Student: A phenylalanine sits on a helix of our target, a Barstar family protein from Betaproteobacteria. What does the surface around it want from a 69-residue minibinder?

The target sequence is: MSAMSQKLQKLLAEPRFAGIYHLPHSDRKALKQATQALRYGWLQADLEGLREIAPALAKLGGDLRLPDWYGANYDALADCLTDLAWNDAPGYVLLVAGADALHAHDETAFATLNEVFAQVVDHWREAGVPFWVFYDLRADGLATLPTLAAG

The starting binder is: MSEEEMEKEAREMFRKVFDGLPEKAKRHFGGVRLVLSLLDVAEKFPDLDKDKVMEVAKEFQAEVLKLYQ

Modelled complex:
Amino acid sequence: MSAMSQKLQKLLAEPRFAGIYHLPHSDRKALKQATQALRYGWLQADLEGLREIAPALAKLGGDLRLPDWYGANYDALADCLTDLAWNDAPGYVLLVAGADALHAHDETAFATLNEVFAQVVDHWREAGVPFWVFYDLRADGLATLPTLAAG
Amino acid sequence: MSEEEMEKEAREMFRKVFDGLPEKAKRHFGGVRLVLSLLDVAEKFPDLDKDKVMEVAKEFQAEVLKLYQ
Repeated sequence: MSAMSQKLQKLLAEPRFAGIYHLPHSDRKALKQATQALRYGWLQADLEGLREIAPALAKLGGDLRLPDWYGANYDALADCLTDLAWNDAPGYVLLVAGADALHAHDETAFATLNEVFAQVVDHWREAGVPFWVFYDLRADGLATLPTLAAG
Repeated sequence: MSEEEMEKEAREMFRKVFDGLPEKAKRHFGGVRLVLSLLDVAEKFPDLDKDKVMEVAKEFQAEVLKLYQ
């Protein structure tokens, strides 16, 4: 297990920190490994190249394997992600890749999508279950930042 | 040191780090690696409240997200 996977596992095990985060693309394997070590549910969607919310909501339904009653809208997404009866787990990790085009072309829709994810995080927190959302960043991210304790 | 003083110091530290980054790196600041680094700091300083450190980190992450346009 890599040092990054061990750090991510420690973070994911702290339910109080569950929320929405940006993840460097190079950390994807470490995140999945940490998720599996905790036996958390792994949810992954790829929105690459999608500029509009309607096709993005449809892609989320397919990639996350949401049930047939998912109507590909914000309310249906929230309902499915706060239910997850078909994927019972002590915690969940959602990785969303390729959201750059949606963000750039429809900032309001992207903001609303993040409000839905925030509602889902809060719902599960009230149930004592961490729900983590990670956006896959294409750049190498903040890998060059020093540890603040190291000064 | 009070909780309010510790929170203020953590916010100032985050802002100093952010202000010193090159513009390209600022676009990626506030990701999970920043949070992990700050939690490492909180472990070395047990007087720091991890929940408050996380709140400040999320504020920086929100500001960085605005730079993605």

Tutor: None of these binders has been made or assayed, so every structure and outcome is a prediction. Each step makes substitutions in the best design so far and is compared with it.

Student: How does the binder fare with L38→F + D51→R?

Tutor: It ranks about the same, so the starting design stays. Helix 3 gains an aromatic ring and a charge reverses on helix 4, but neither version can be placed reliably on the target.

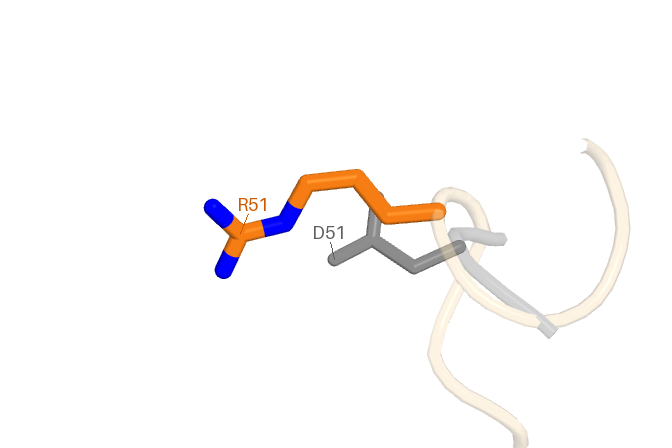
D51→R is overlaid with the old side chain gray and the new one orange; target residues, blue in close-ups, are too distant to appear. Dashes in these pictures mark polar contacts in a single prediction; the text follows the consensus of the predictions, so the two can differ.

Student: What about V32→E + V35→K?

Tutor: That scores below the start. Two small hydrophobic side chains on helix 3 become charged, which could make that surface harder to bury, though there is no dependable pose to confirm it.

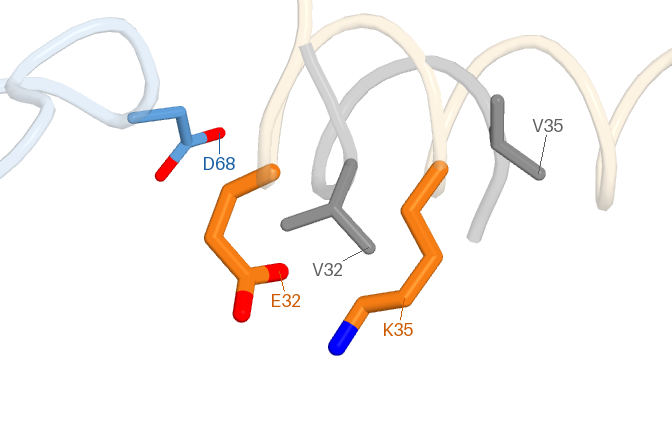
V32→E + V35→K appears with target D68, the old binder laid onto the new pose.

Student: And M13→R + L39→A?

Tutor: The calculation disfavors it. Helix 1 takes on a charge and helix 3 loses hydrophobic bulk. With the docking still uncertain, contacts cannot explain the decline.

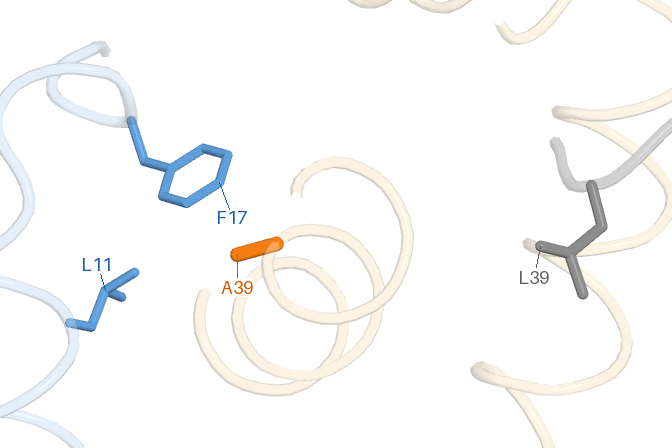
An overlay shows L39→A near target L11 and F17.

Student: What does E9→K + R33→P do?

Tutor: The ranking hardly moves, and the pair is not kept. A charge flips on helix 1, and proline, which often strains helices, enters helix 3. Without a settled pose, this says little about what an interface would tolerate.

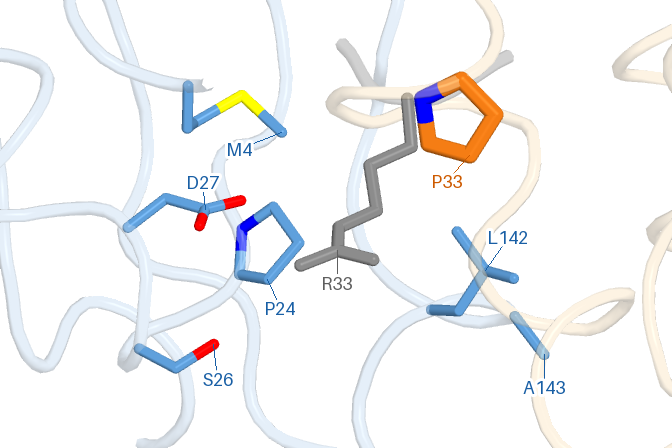
R33→P is shown with target residues including P24, S26 and D27.

Student: How about H28→K + R33→L?

Tutor: It is inferior to the start by the score. Helix 2 trades a ring for a flexible, positive side chain, and helix 3 trades a charge for a hydrophobic group. The binder's position remains too uncertain to supply a reason.

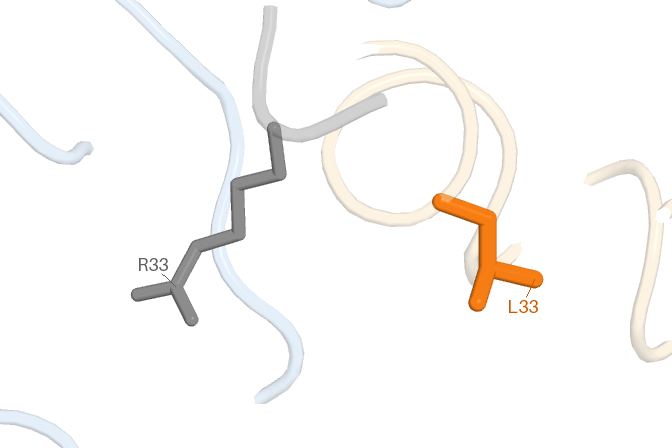
R33→L is overlaid, with no target residue near enough to draw.

Student: What happens with D40→E + M54→F?

Tutor: It scores level with the start, which stays. The acid on helix 3 lengthens and a hydrophobic residue on helix 4 turns aromatic, still without a well-defined docking arrangement.

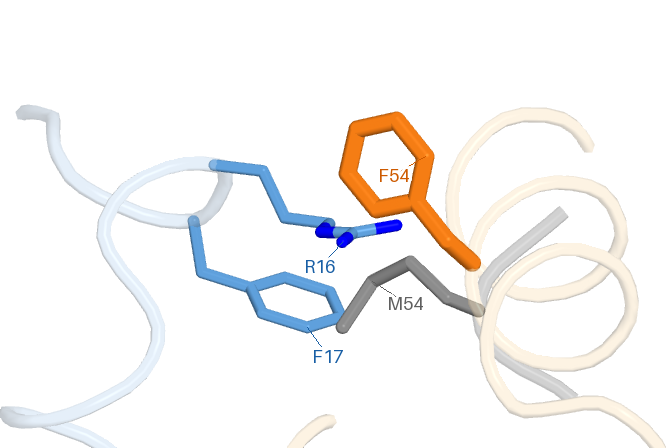
An overlay places M54→F beside target R16 and F17.

Student: And K24→Y + A57→F?

Tutor: This is predicted to stabilize the complex greatly, and it becomes the best design so far. The binder now has a credible pose. Its Y24, on helix 2, rests against target loop residues L137 and A139, while its F57, on helix 4, grazes target Y21. The rings plausibly offer nonpolar surface that lysine and alanine lack, but they arrive together, so neither gets sole credit.

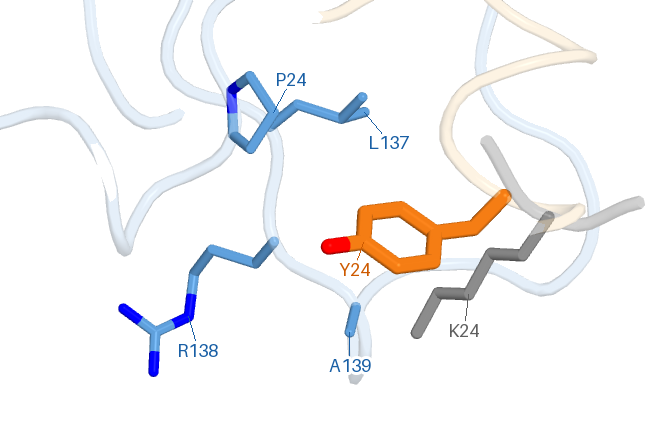
K24→Y is overlaid among target P24, L137, R138 and A139.

Student: From there, what does G31→Q + K58→Q give?

Tutor: A far worse ranking. Binder loop position 31 only brushes target H22 and P24 either way. Q58 on helix 4 picks up target L148, and binder V32 meets P24. However, binder Y24 leaves A139, and target K7 loses its packing with L39 and its salt bridge to D40. The loop may need glycine's backbone freedom, though this pair cannot establish that.

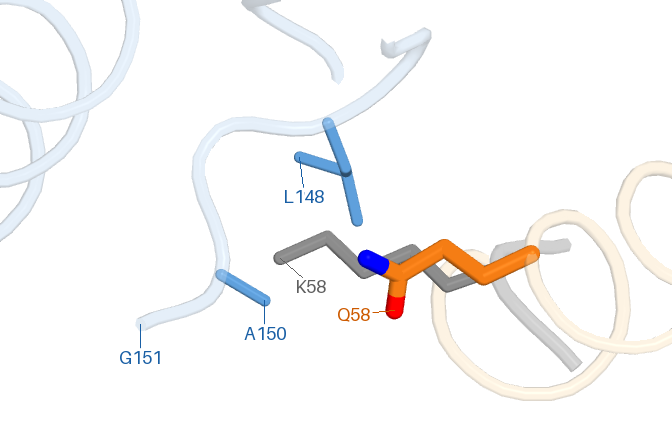
K58→Q is drawn with target L148, A150 and G151.

Student: What about L38→I + K50→W?

Tutor: That is strongly disfavored. Binder I38 still meets target F17, and W50 on helix 4 keeps target R16 and F17 but loses lysine's contact with E14. Binder Y24 exchanges A139 for H22, while L39 loses target K7 and A42 loses F17. Isoleucine's branching or tryptophan's bulk may disturb the fit around F17.

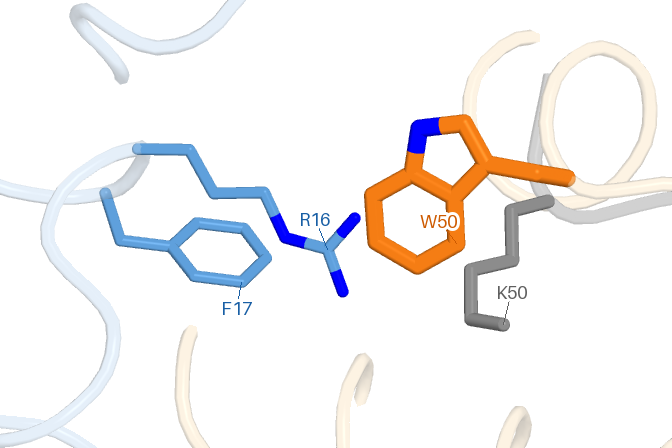
An overlay shows K50→W next to target R16 and F17.

Student: How does V35→A + L39→V compare?

Tutor: It scores above the best design so far and replaces it. On helix 3, A35 keeps target Y21 while giving up L11 and W132, and position 39 moves from target K7 and K10 to K10 and L11. Binder L38 now reaches L11 and R33 reaches P24, although Y24 loses A139. Smaller side chains may let the helix seat more closely, benefiting their neighbors.

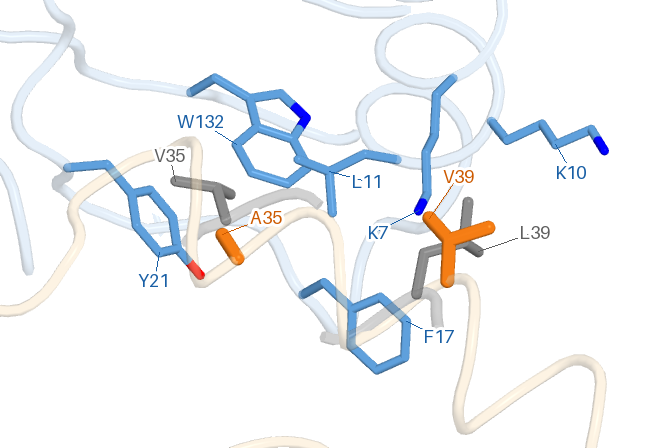
V35→A + L39→V appears with target K7, K10, L11, F17, Y21 and W132.

Student: And L38→V + V39→L on that design?

Tutor: The pair is predicted to destabilize the complex severely. Binder V38 holds target F17 but no longer reaches L11, while L39 retains K10 and L11. The pose shifts: binder Y24 gains L137, but H28 leaves H22 and L137, and V53 leaves F17. The composition is unchanged, so it seems to matter where the longer side chain sits.

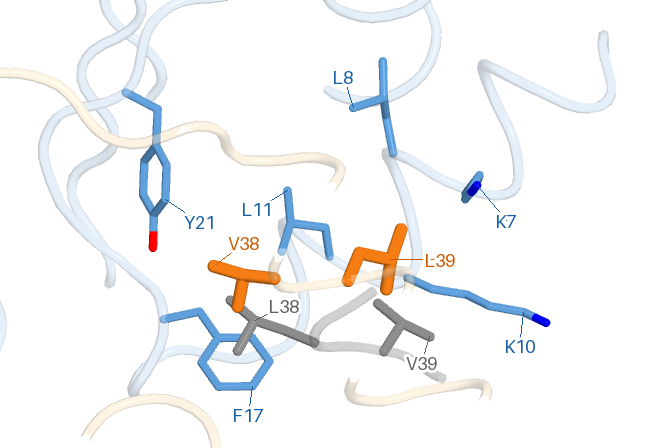
L38→V + V39→L is shown with target residues including K10, L11 and F17.

Student: What comes of F29→Y + R33→M?

Tutor: It ranks far worse. Binder F29, in a loop, just grazes target T147, while R33 lies against P24 and forms a salt bridge with D27. Neither replacement holds a steady contact. The binder moves, its V32 loses both L23 and a backbone hydrogen bond to target H22, and its H28 loses L137. Methionine's inability to pair with D27 may contribute, as may the tyrosine.

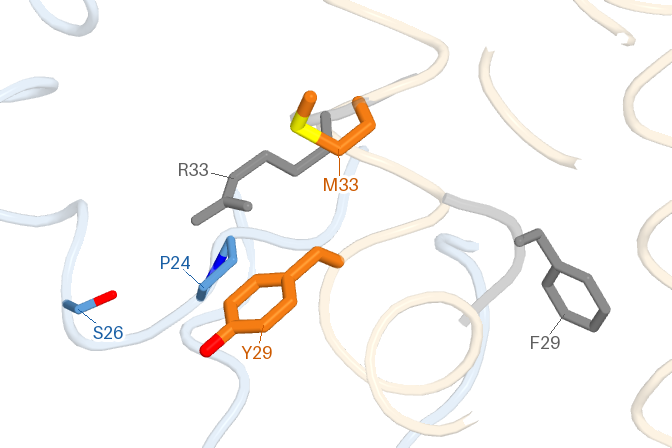
F29→Y + R33→M is overlaid near target P24 and S26.

Student: What about Y24→S + R33→Y?

Tutor: The result is essentially a tie, and neither is carried forward. Binder Y24 only skims target P24 in this design, and serine makes no lasting contact. Y33 packs against target M4, P24 and D27, replacing the salt bridge with a hydrogen bond to D27. Elsewhere, binder Q61 gains L148 and D40 loses its bridge to K7. Tyrosine may cover much of arginine's job by combining a broad surface with a polar tip.

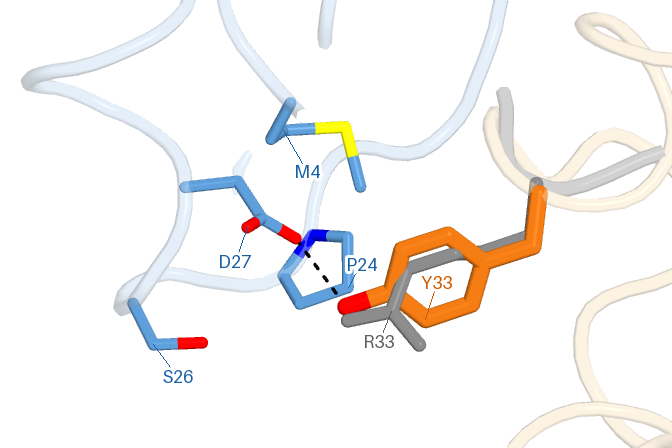
R33→Y is drawn among target M4, P24, S26 and D27.

Student: And R33→L + D51→S?

Tutor: That is inferior by the score. Binder L33 makes only glancing contact with target M4 and D27, without arginine's P24 packing or salt bridge. Position 51 remains at the fringe of target R16. The loss at 33 is the likelier cause, though it is not isolated.

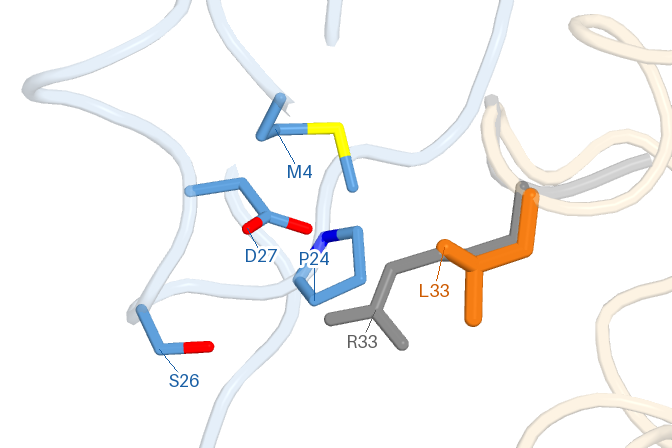
R33→L appears with target M4, P24, S26 and D27.

Student: How does H28→N + E43→D do?

Tutor: The calculation has no clear preference, so the best design so far stands. Binder N28 still packs against target H22 but lacks histidine's hydrogen bond to it and its contact with L137. The shorter D43 on helix 3 loses the salt bridge to target K10. The contacts do not explain why these losses cost so little.

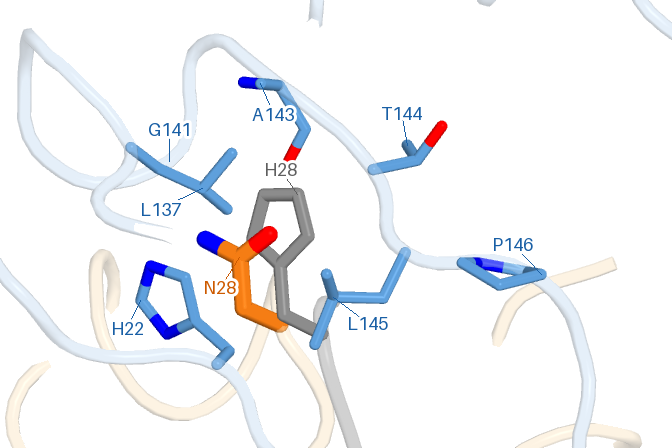
H28→N is shown with target residues including H22, L137 and L145.

Student: What does L38→R + L65→S do?

Tutor: It scores far below the best design so far, and the pose becomes unreliable. Binder L38 sits against target L11 and F17, a hydrophobic setting where a charge is probably costly. L65 on helix 4 has no stable target contact to lose, but serine there could weaken the binder's own fold.

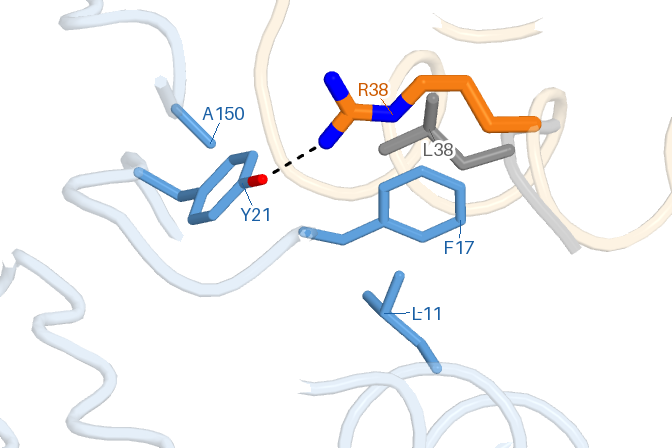
L38→R is drawn with target L11, F17, Y21 and A150.

Student: And L38→A + V39→G?

Tutor: It is heavily disfavored. Binder A38 keeps target F17 but loses L11, and G39 lets go of K10 and L11. As the pose shifts, binder H28 comes off H22 and L137, and R33 comes off P24. Trimming this far probably leaves a gap over L11, and glycine may also loosen the helix.

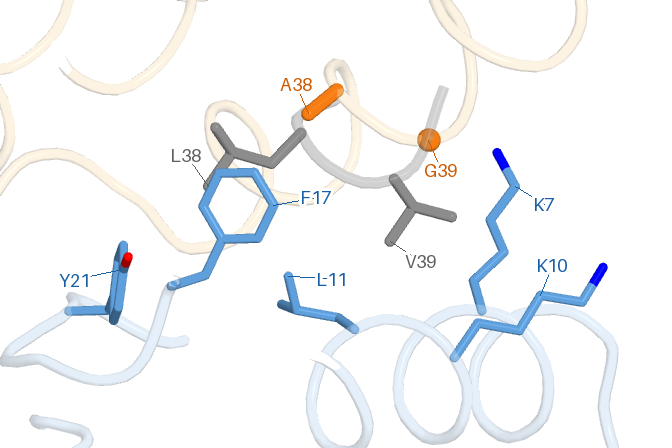
L38→A + V39→G appears with target K7, K10, L11, F17 and Y21.

Student: What about A25→I + F29→G?

Tutor: This ranks better and is kept. On helix 2, I25 reaches target P24, whereas alanine has no steady partner. G29 gives up only a faint touch on target T147, and binder Y24 now settles against L137, R138 and A139. Isoleucine may fill spare room, or glycine may let the loop relax; their effects cannot be separated here.

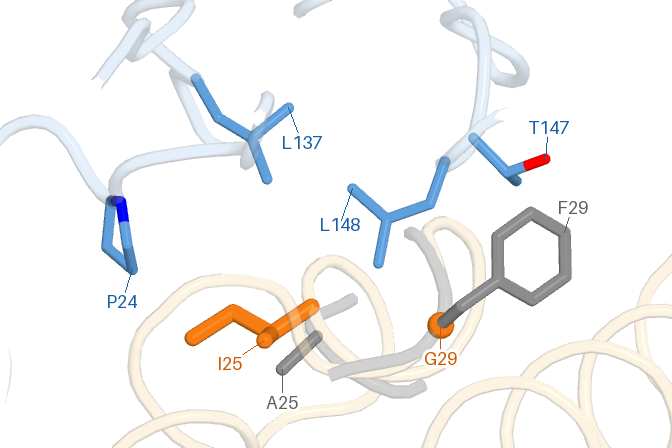
A25→I + F29→G is shown with target P24, L137, T147 and L148.

Student: Which design is best overall?

Tutor: That one, carrying K24→Y + A25→I + F29→G + V35→A + L39→V + A57→F. It ranks far better than the start and has a confidently predicted interface.

Its sequence is: MSEEEMEKEAREMFRKVFDGLPEYIKRHGGGVRLALSLVDVAEKFPDLDKDKVMEVFKEFQAEVLKLYQ

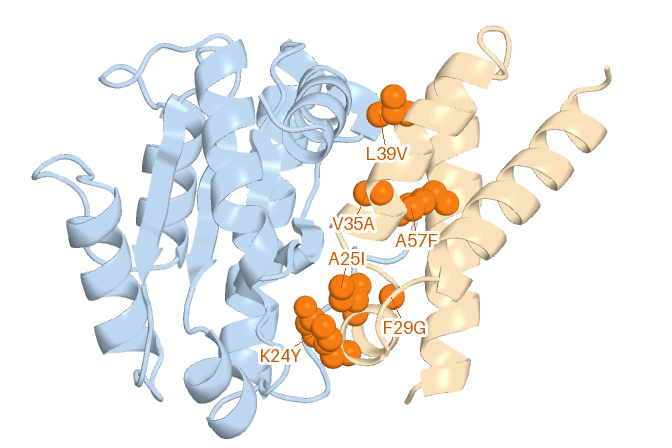
The final complex shows the target pale blue and the binder pale orange, with side chains that differ from the start as orange spheres.

Student: So what does this target want from a binder?

Tutor: The predictions favor a closely fitted hydrophobic face on helix 3. Binder L38 spans target L11 and F17, with small A35 against Y21 and compact V39 against K10 and L11. Binder L36 lies along target M4, K7, L8 and L11. Target F17 is further enclosed by binder A42, K50, V53 and M54, while the ring of F57 meets Y21.

Along the target strand, binder V32 makes a backbone hydrogen bond to H22, and hydrophobic I25 covers P24. Position 33 appears to suit a long side chain that both packs against P24 and donates a hydrogen bond to D27, as arginine and tyrosine do. The rings of binder Y24 and H28 cover the target loop around L137. Binder E43 and D49 form salt bridges with target K10 and R16, although H28 and E43 can change together at little predicted cost.

Because the substitutions come in pairs, the cautions are inferences. The predictions favor keeping G31 and K50, and avoiding charge at 32, 35 and 38, a shorter or β-branched residue at 38, leucine or glycine at 39, and a purely nonpolar side chain at 33.